User: What surface of the target does this nanobody cover?

Target sequence: MNAAVLNSIARSIEEIERRGGLRGTDIANLTDVSKATVSRWRSGSAKPQPKNELVLADLVYVIKRLEDYYTDEEIRSWLYARHPQLNGERAVDLIHQERTLEVLKVLDRLDSEGYL

Starting nanobody: EVQLVESGGGVVQPGGSLRLSCAASGFDFYLRRMAWYRQAAGIERELIASINPFGVAEYVDSVKGRFTISRDNSENTMYLQMNSLRAEDTGLYYCARIVSQKNPTLYWGQGTLVTVSS

Here is the predicted structure of the unmutated complex.
């Protein structure tokens, strides 16, 4: 495992926590691992499985899209809220289920309305 | 098309109360920060209260403690409860949609007139 890959995972975790208002426990729940495992990803002593790398990458992307519209506290609230446009589901659950494309459709509506 | 329709304005005596409503359509109301602005004669519109999608409100000092902003996302409606009204609260009250934090573009309704006089 090379240093560039380890730095990428650690950076993703940092971005999720700082920019998305999420904590290590939120990341652990989203990736279905222990808080200790997230800590090991952060330190570089373990690497996430490919599924969880995708979850982390998707979450970073969604947070970066939301930053145009919301504060970090509001981003956390948005991720955990049940959305009528997601058929009452939460964005965090859809991202965990590899259904991030459905979340992106809501973001596309925000983007189009934001440029009116 | 985006529409914001204010209602509930009227004439009241000092110390009285009014409740304003803003009916919204043509956009995803539940996703947007909304606000109330007011405009007294000869003065630029001023922000008086805002509310984020989750119901968290912010107020300017001159209305804090007297006005309460709220929203009902299921009804696409925002409210302003105005208590302890003063003569300086007289003005045209506008509902506004705030589009972006970085470069806010505002959409306003027609306004509803509030007159506080004895």

Model: The target is an antitoxin Xre/MbcA/ParS-like toxin-binding domain-containing protein. The nanobody covers helical stretches around Asp68, Glu74 and Trp78, loop residues including Tyr70 and His83 to Gln85, and a helix bearing Arg109, Leu110 and Glu113. Numbering runs sequentially along each chain, not by an antibody scheme. The structures and binding effects described here, however plausible, are computed rather than measured.

User: What do Phe27Lys and Tyr30His do together in the binder's CDR1?

Model: Phe27 grazes the target's Glu113, while Tyr30 hydrogen-bonds to His83 and lies against His83, Pro84 and Gln85. The pair is predicted to be harmful, so the start remains the working design. No reliable pose emerges, and neither mutation can be blamed alone from this variant.

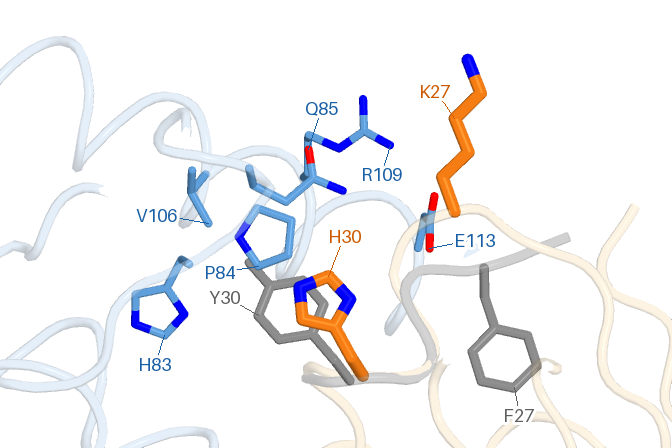
Phe27Lys and Tyr30His near target His83, Pro84, Gln85 and Glu113, with old side chains gray, new ones orange and target residues blue. In every panel, a dashed line is a polar contact in that particular model; some don't hold up in repeat predictions, and the text doesn't count them.

User: What about Ser100Gly in CDR3?

Model: Ser100 only brushes the target's Asp68. Computed binding goes up, and this becomes the working design. Glycine itself makes little contact, but the binder's Val99 now rests on target Tyr69. Removing the side chain may let the loop settle more closely.

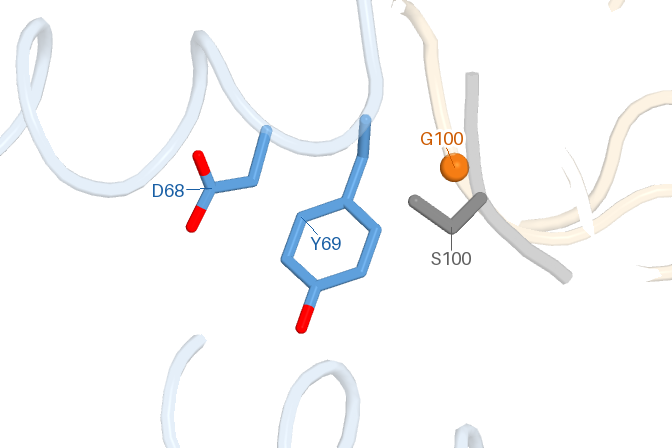
Ser100Gly beside target Asp68 and Tyr69.

User: And Gly100Ala?

Model: Gly100 lightly touches target Asp68 and Tyr69. Computed binding goes down, so glycine stays. Alanine makes the same faint contacts, but the binder's Val99 loses Tyr69. The methyl group probably disturbs the loop while adding no contact in return.

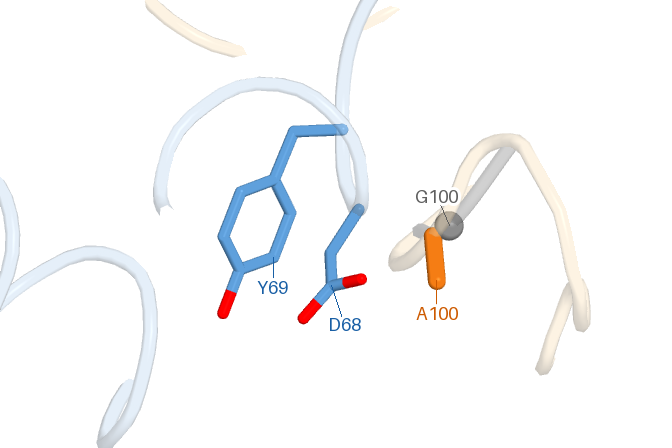
Gly100Ala beside target Asp68 and Tyr69.

User: How does Asn52Tyr fare in CDR2?

Model: Asn52 sits against target Glu74 and hydrogen-bonds to it. The mutation is predicted to be harmful. Tyrosine reaches target Tyr70, Thr71 and Glu74 but lacks that bond. Glu74 also loses its salt bridge to the binder's Arg33, while gaining bonds to the CDR2 backbone. The ring may be too bulky for a site suited to a short polar group.

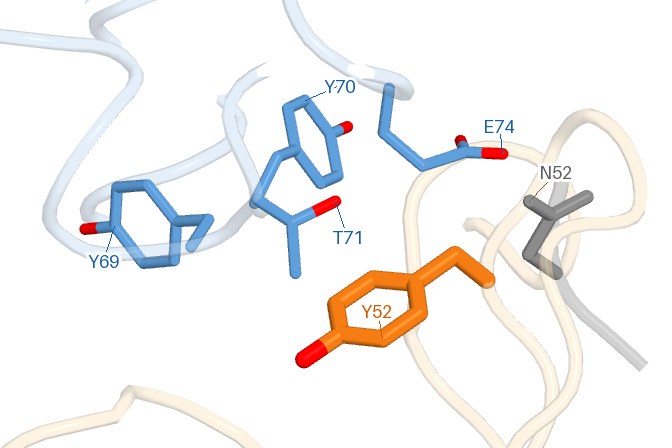
Asn52Tyr among target Tyr69, Tyr70, Thr71 and Glu74.

User: What happens with Phe27Arg?

Model: Phe27 has only glancing contact with target Glu113 and Leu116. Computed binding goes down. Arginine gains a backbone hydrogen bond to target Gln85 but brings positive charge near Arg109. The binder's Asp28 loses its bonds to Gln85 and Arg109, and Tyr30 loses its bond to His83, suggesting that repulsion shifts CDR1.

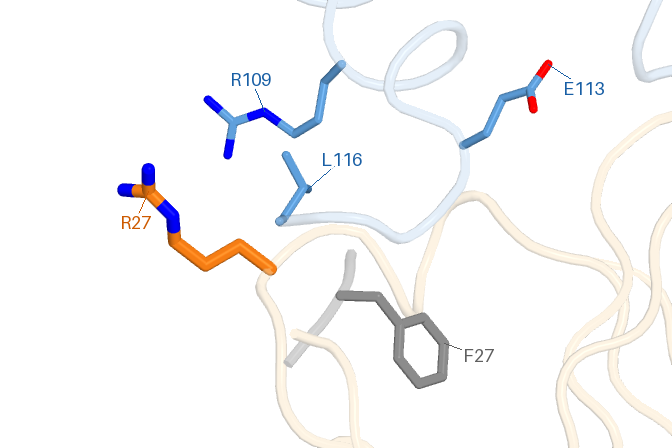
Phe27Arg near target Arg109, Glu113 and Leu116.

User: And Arg32Lys with Asn52His?

Model: Arg32 lies on target Leu110, hydrogen-bonds to its backbone and forms a salt bridge with Glu113, while Asn52 bonds to Glu74. Computed binding goes down sharply. The complex cannot be modelled with confidence, so there are no contacts to explain the loss or divide it between the mutations.

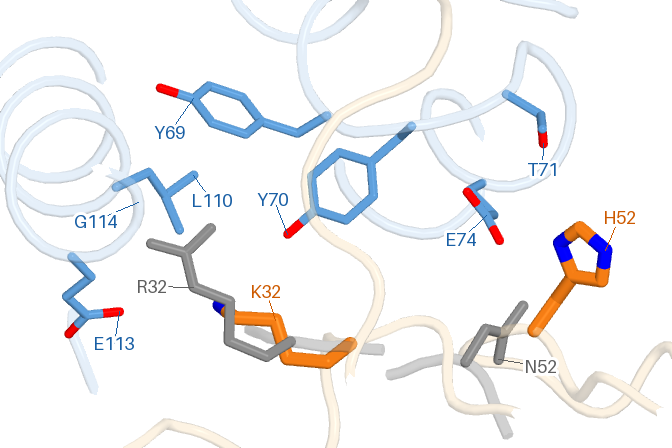
Arg32Lys and Asn52His with target Glu74, Leu110 and Glu113.

User: What about Arg33Gln with Asn52Lys?

Model: Both original residues engage target Glu74, Arg33 by a salt bridge and Asn52 by a hydrogen bond. The combination is predicted to be very harmful. Lys52 takes over the salt bridge, Gln33 has no lasting contact, and the binder's Phe54 comes off Glu74. Charge pairing apparently cannot replace the original fit, though the two effects are not separated.

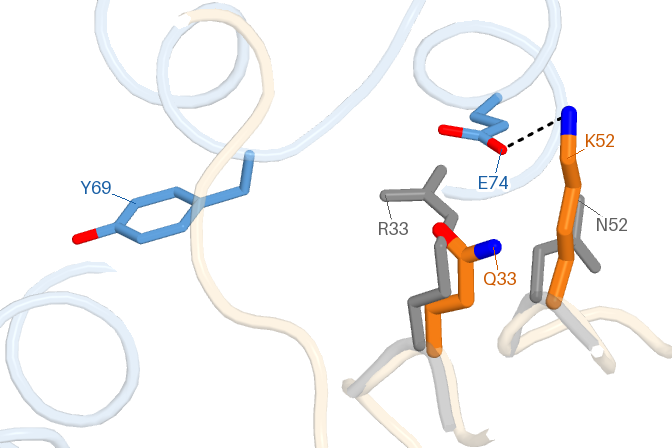
Arg33Gln and Asn52Lys near target Tyr69 and Glu74.

User: What does Arg32Phe do?

Model: Arg32 holds target Leu110 through packing and a backbone bond, and pairs with Glu113. The mutation is predicted to be helpful and joins Gly100 in the working design. Phenylalanine gives up both polar links and spreads over target Leu110, Glu113 and Gly114. The binder's Val99 also reaches Gly114, although its Pro53 leaves Tyr70. Since Gly114 has no side chain, this patch probably offers room for a flat ring, which is also easier to bury than a charge.

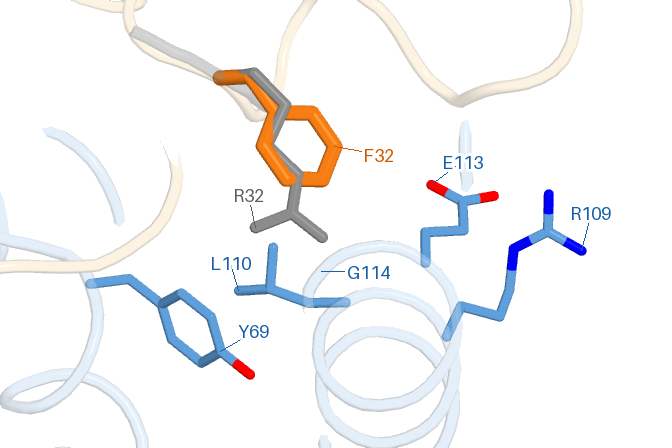
Arg32Phe against target Leu110, Glu113 and Gly114.

User: How about Asp28Thr with Gln101Val?

Model: Asp28 bonds to target Gln85 and pairs with Arg109, but its backbone bond to Glu113 comes with two negative charges close together. Gln101 contacts target Asp68, Tyr69 and Tyr70, with a bond between its backbone and that of Asp68. Computed binding goes up, and both mutations enter the working design.

Thr28 rests on Gln85 and Arg109, keeps the backbone bond and adds another hydrogen bond to Glu113. Val101 retains only the two tyrosines, and the binder's Leu31 gains target Val106. Relief of repulsion and compact nonpolar packing are both plausible reasons, but neither mutation is tested alone.

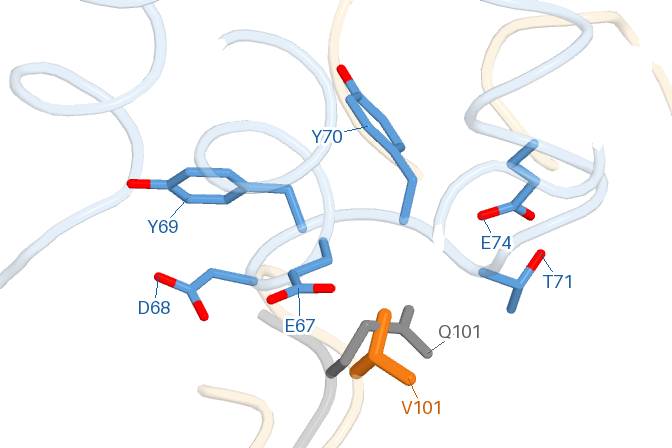
Gln101Val beside target Asp68, Tyr69 and Tyr70.

User: What is the effect of Asn52Arg?

Model: Asn52 still hydrogen-bonds to target Glu74. The swap is predicted to be harmful. Arginine forms salt bridges with target Glu73 and Glu74, yet the binder's Phe54 loses contact with Glu74. As with the other larger replacements here, size seems to matter more than added interactions.

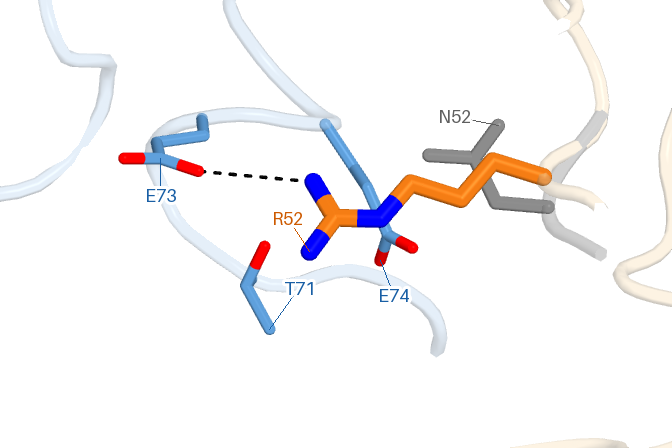
Asn52Arg near target Thr71, Glu73 and Glu74.

User: And Phe27Val?

Model: Phe27 just skims target Glu113. The mutation is predicted to be harmless, but with no clear gain it is not kept. Valine sits against Glu113, and the binder's Val99 and Tyr107 reach target Tyr115, while Val101 loses Tyr69. These shifts may cancel out.

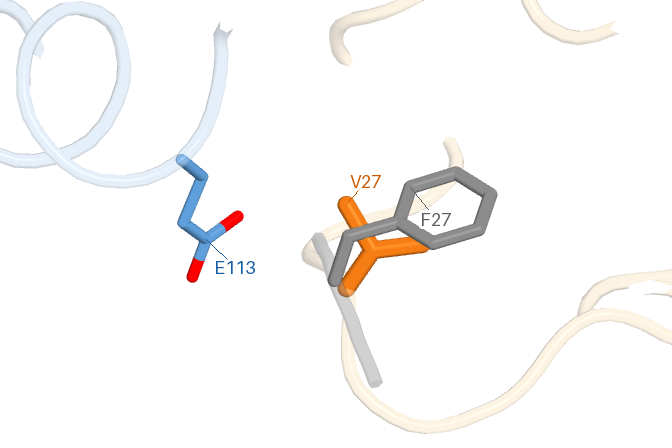
Phe27Val beside target Glu113.

User: What about Arg33Lys?

Model: Arg33 forms a salt bridge with target Glu74. Computed binding stays about level, and arginine is retained. Lysine finds no stable partner on the target, which suggests that this salt bridge contributes little.

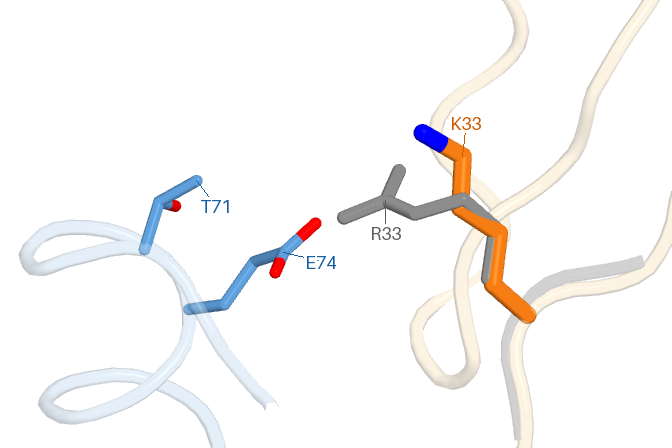
Arg33Lys near target Thr71 and Glu74.

User: How does Tyr107Thr fare in CDR3?

Model: Tyr107 leans on target Leu116. The change is predicted to be harmless and is not adopted. Threonine makes no persistent contact, and the binder's Phe54 loses target Ala81, so both contacts look dispensable.

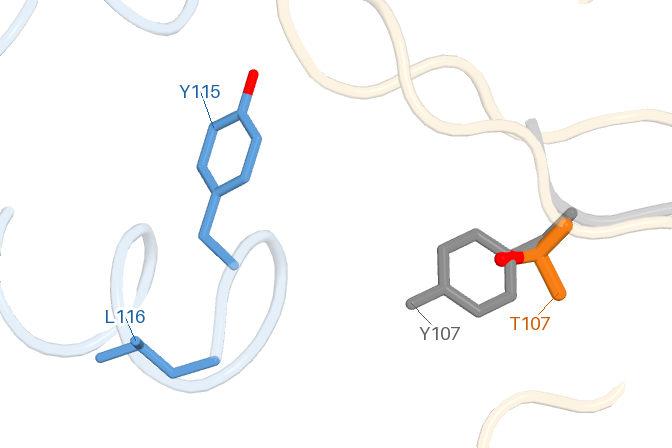
Tyr107Thr near target Tyr115 and Leu116.

User: What happens with Leu31Phe?

Model: Leu31 touches target Val106 and Leu110, and its backbone bonds to Tyr70. Computed binding is essentially unchanged, so leucine stays. The ring keeps those contacts and adds target Arg109 and Glu113. However, the binder's Thr28 trades its packing for a hydrogen bond to Arg109, and Tyr30 loses its bond to His83. The extra coverage may be offset by disturbed neighbours.

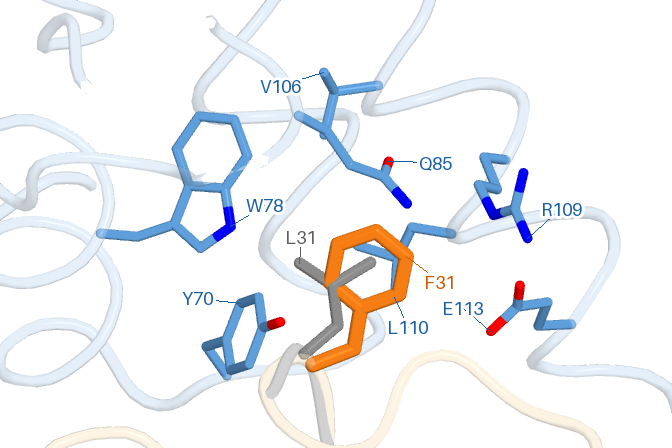
Leu31Phe among target Tyr70, Val106, Arg109, Leu110 and Glu113.

User: And Phe54Thr with Val99Ser?

Model: Phe54 covers target Glu74, Ser77, Trp78 and Ala81, while Val99 meets Tyr69 and Gly114. Together the mutations are predicted to be harmful. Thr54 scarcely reaches Ser77, and Ser99 loses Tyr69 but stays on Gly114, bonding to its backbone. Lost nonpolar packing is the likely cost, though each position's share is unknown.

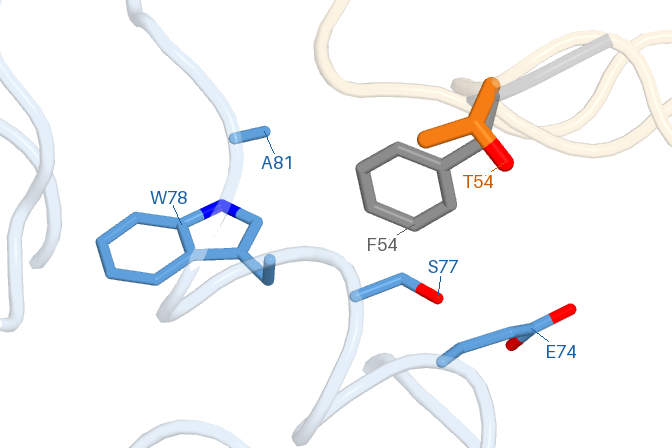
Phe54Thr near target Glu74, Ser77, Trp78 and Ala81.

User: What does Tyr30His do alone?

Model: Tyr30 spans target His83, Pro84 and Gln85 and hydrogen-bonds to His83. Computed binding goes down. Histidine keeps only Pro84, and the binder's Phe54 loses Ala81. The smaller ring probably cannot cover enough of this target loop.

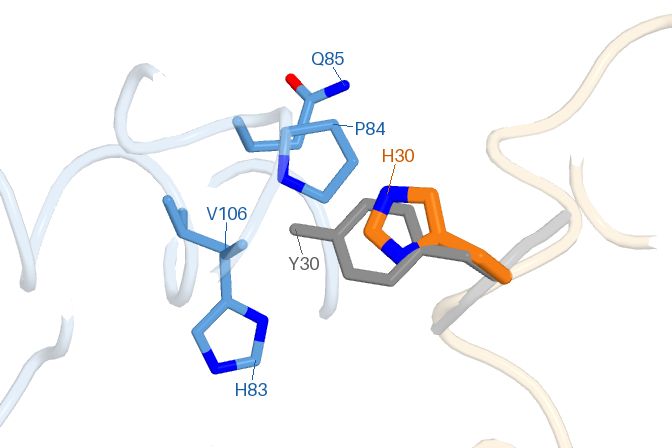
Tyr30His beside target His83, Pro84 and Gln85.

User: And Tyr30Arg?

Model: This replaces the same tyrosine on the target's His83 to Gln85 loop, and is predicted to be harmful. Arginine reaches Pro84 and Gln85 but not His83. The binder's Thr28 loses Gln85 and Phe54 loses Ala81, though Pro53 regains Tyr70. Length alone seems a poor substitute for tyrosine's broad ring and hydroxyl.

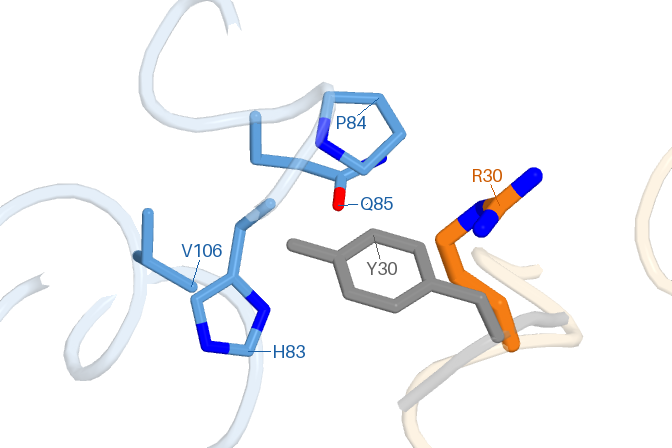
Tyr30Arg beside target His83, Pro84 and Gln85.

User: What about Gly100Glu?

Model: Gly100 makes only faint contact with target Asp68 and Tyr69. The mutation is predicted to be harmless, and the working design keeps glycine. Glutamate lies against target Tyr115 and hydrogen-bonds to it. The binder's Tyr107 bonds to the Gly114 backbone and Pro53 meets Tyr70, while Phe54 loses Ala81. Unlike serine or alanine, glutamate may reach far enough to repay the cost of a side chain here, although the surrounding design also differs.

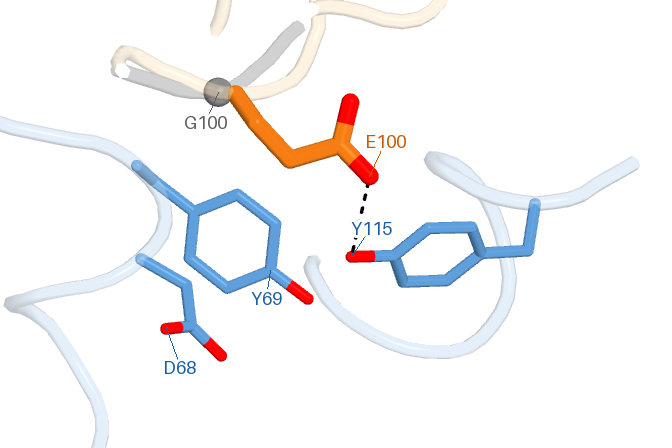
Gly100Glu with target Asp68, Tyr69 and Tyr115.

User: Which design ranks best overall?

Model: It is the one carrying Asp28Thr, Arg32Phe, Ser100Gly and Gln101Val. Its computed binding is far better than that of the start, and its interface is modelled with confidence.

Final nanobody: EVQLVESGGGVVQPGGSLRLSCAASGFTFYLFRMAWYRQAAGIERELIASINPFGVAEYVDSVKGRFTISRDNSENTMYLQMNSLRAEDTGLYYCARIVGVKNPTLYWGQGTLVTVSS

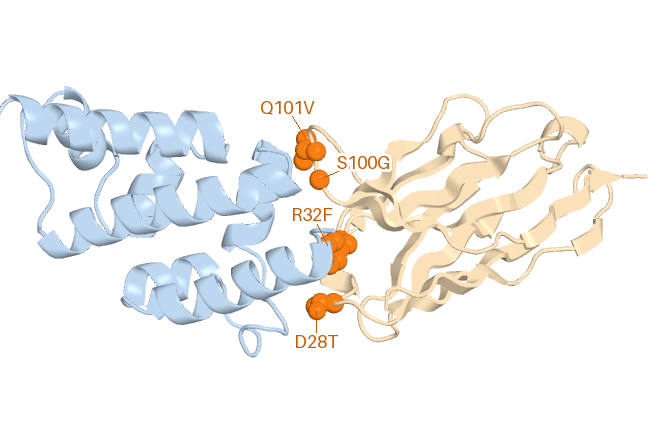
The whole final complex, with the target pale blue, the binder pale orange and side chains that differ from the start as orange spheres.

User: What does this target want from a binder?

Model: The predictions favor aromatic rings on three patches: binder Tyr30 on the His83 to Gln85 loop, Phe32 on Leu110, Glu113 and Gly114, and probably Phe54 on the Glu74 to Ala81 stretch. They also favor the short, polar Asn52 facing target Glu74, and a nonpolar residue at binder position 31, where leucine and phenylalanine do equally well.

In CDR3, the preferred arrangement is Gly100 between Val99 and Val101, with the valines covering target Tyr69, Tyr70 and Gly114. Glutamate is tolerated at 100. Neutral Thr28 appears to suit the space beside target Glu113, though its support is shared with Val101. Binder positions 27, 33 and 107 accept valine, lysine and threonine respectively.

The predictions argue against arginine at binder position 27 near target Arg109, histidine or arginine at 30, larger residues at 52, serine or alanine at 100, and making 54 and 99 small and polar together. Although this surface has several acidic residues, close fit appears to do more for computed binding than extra salt bridges.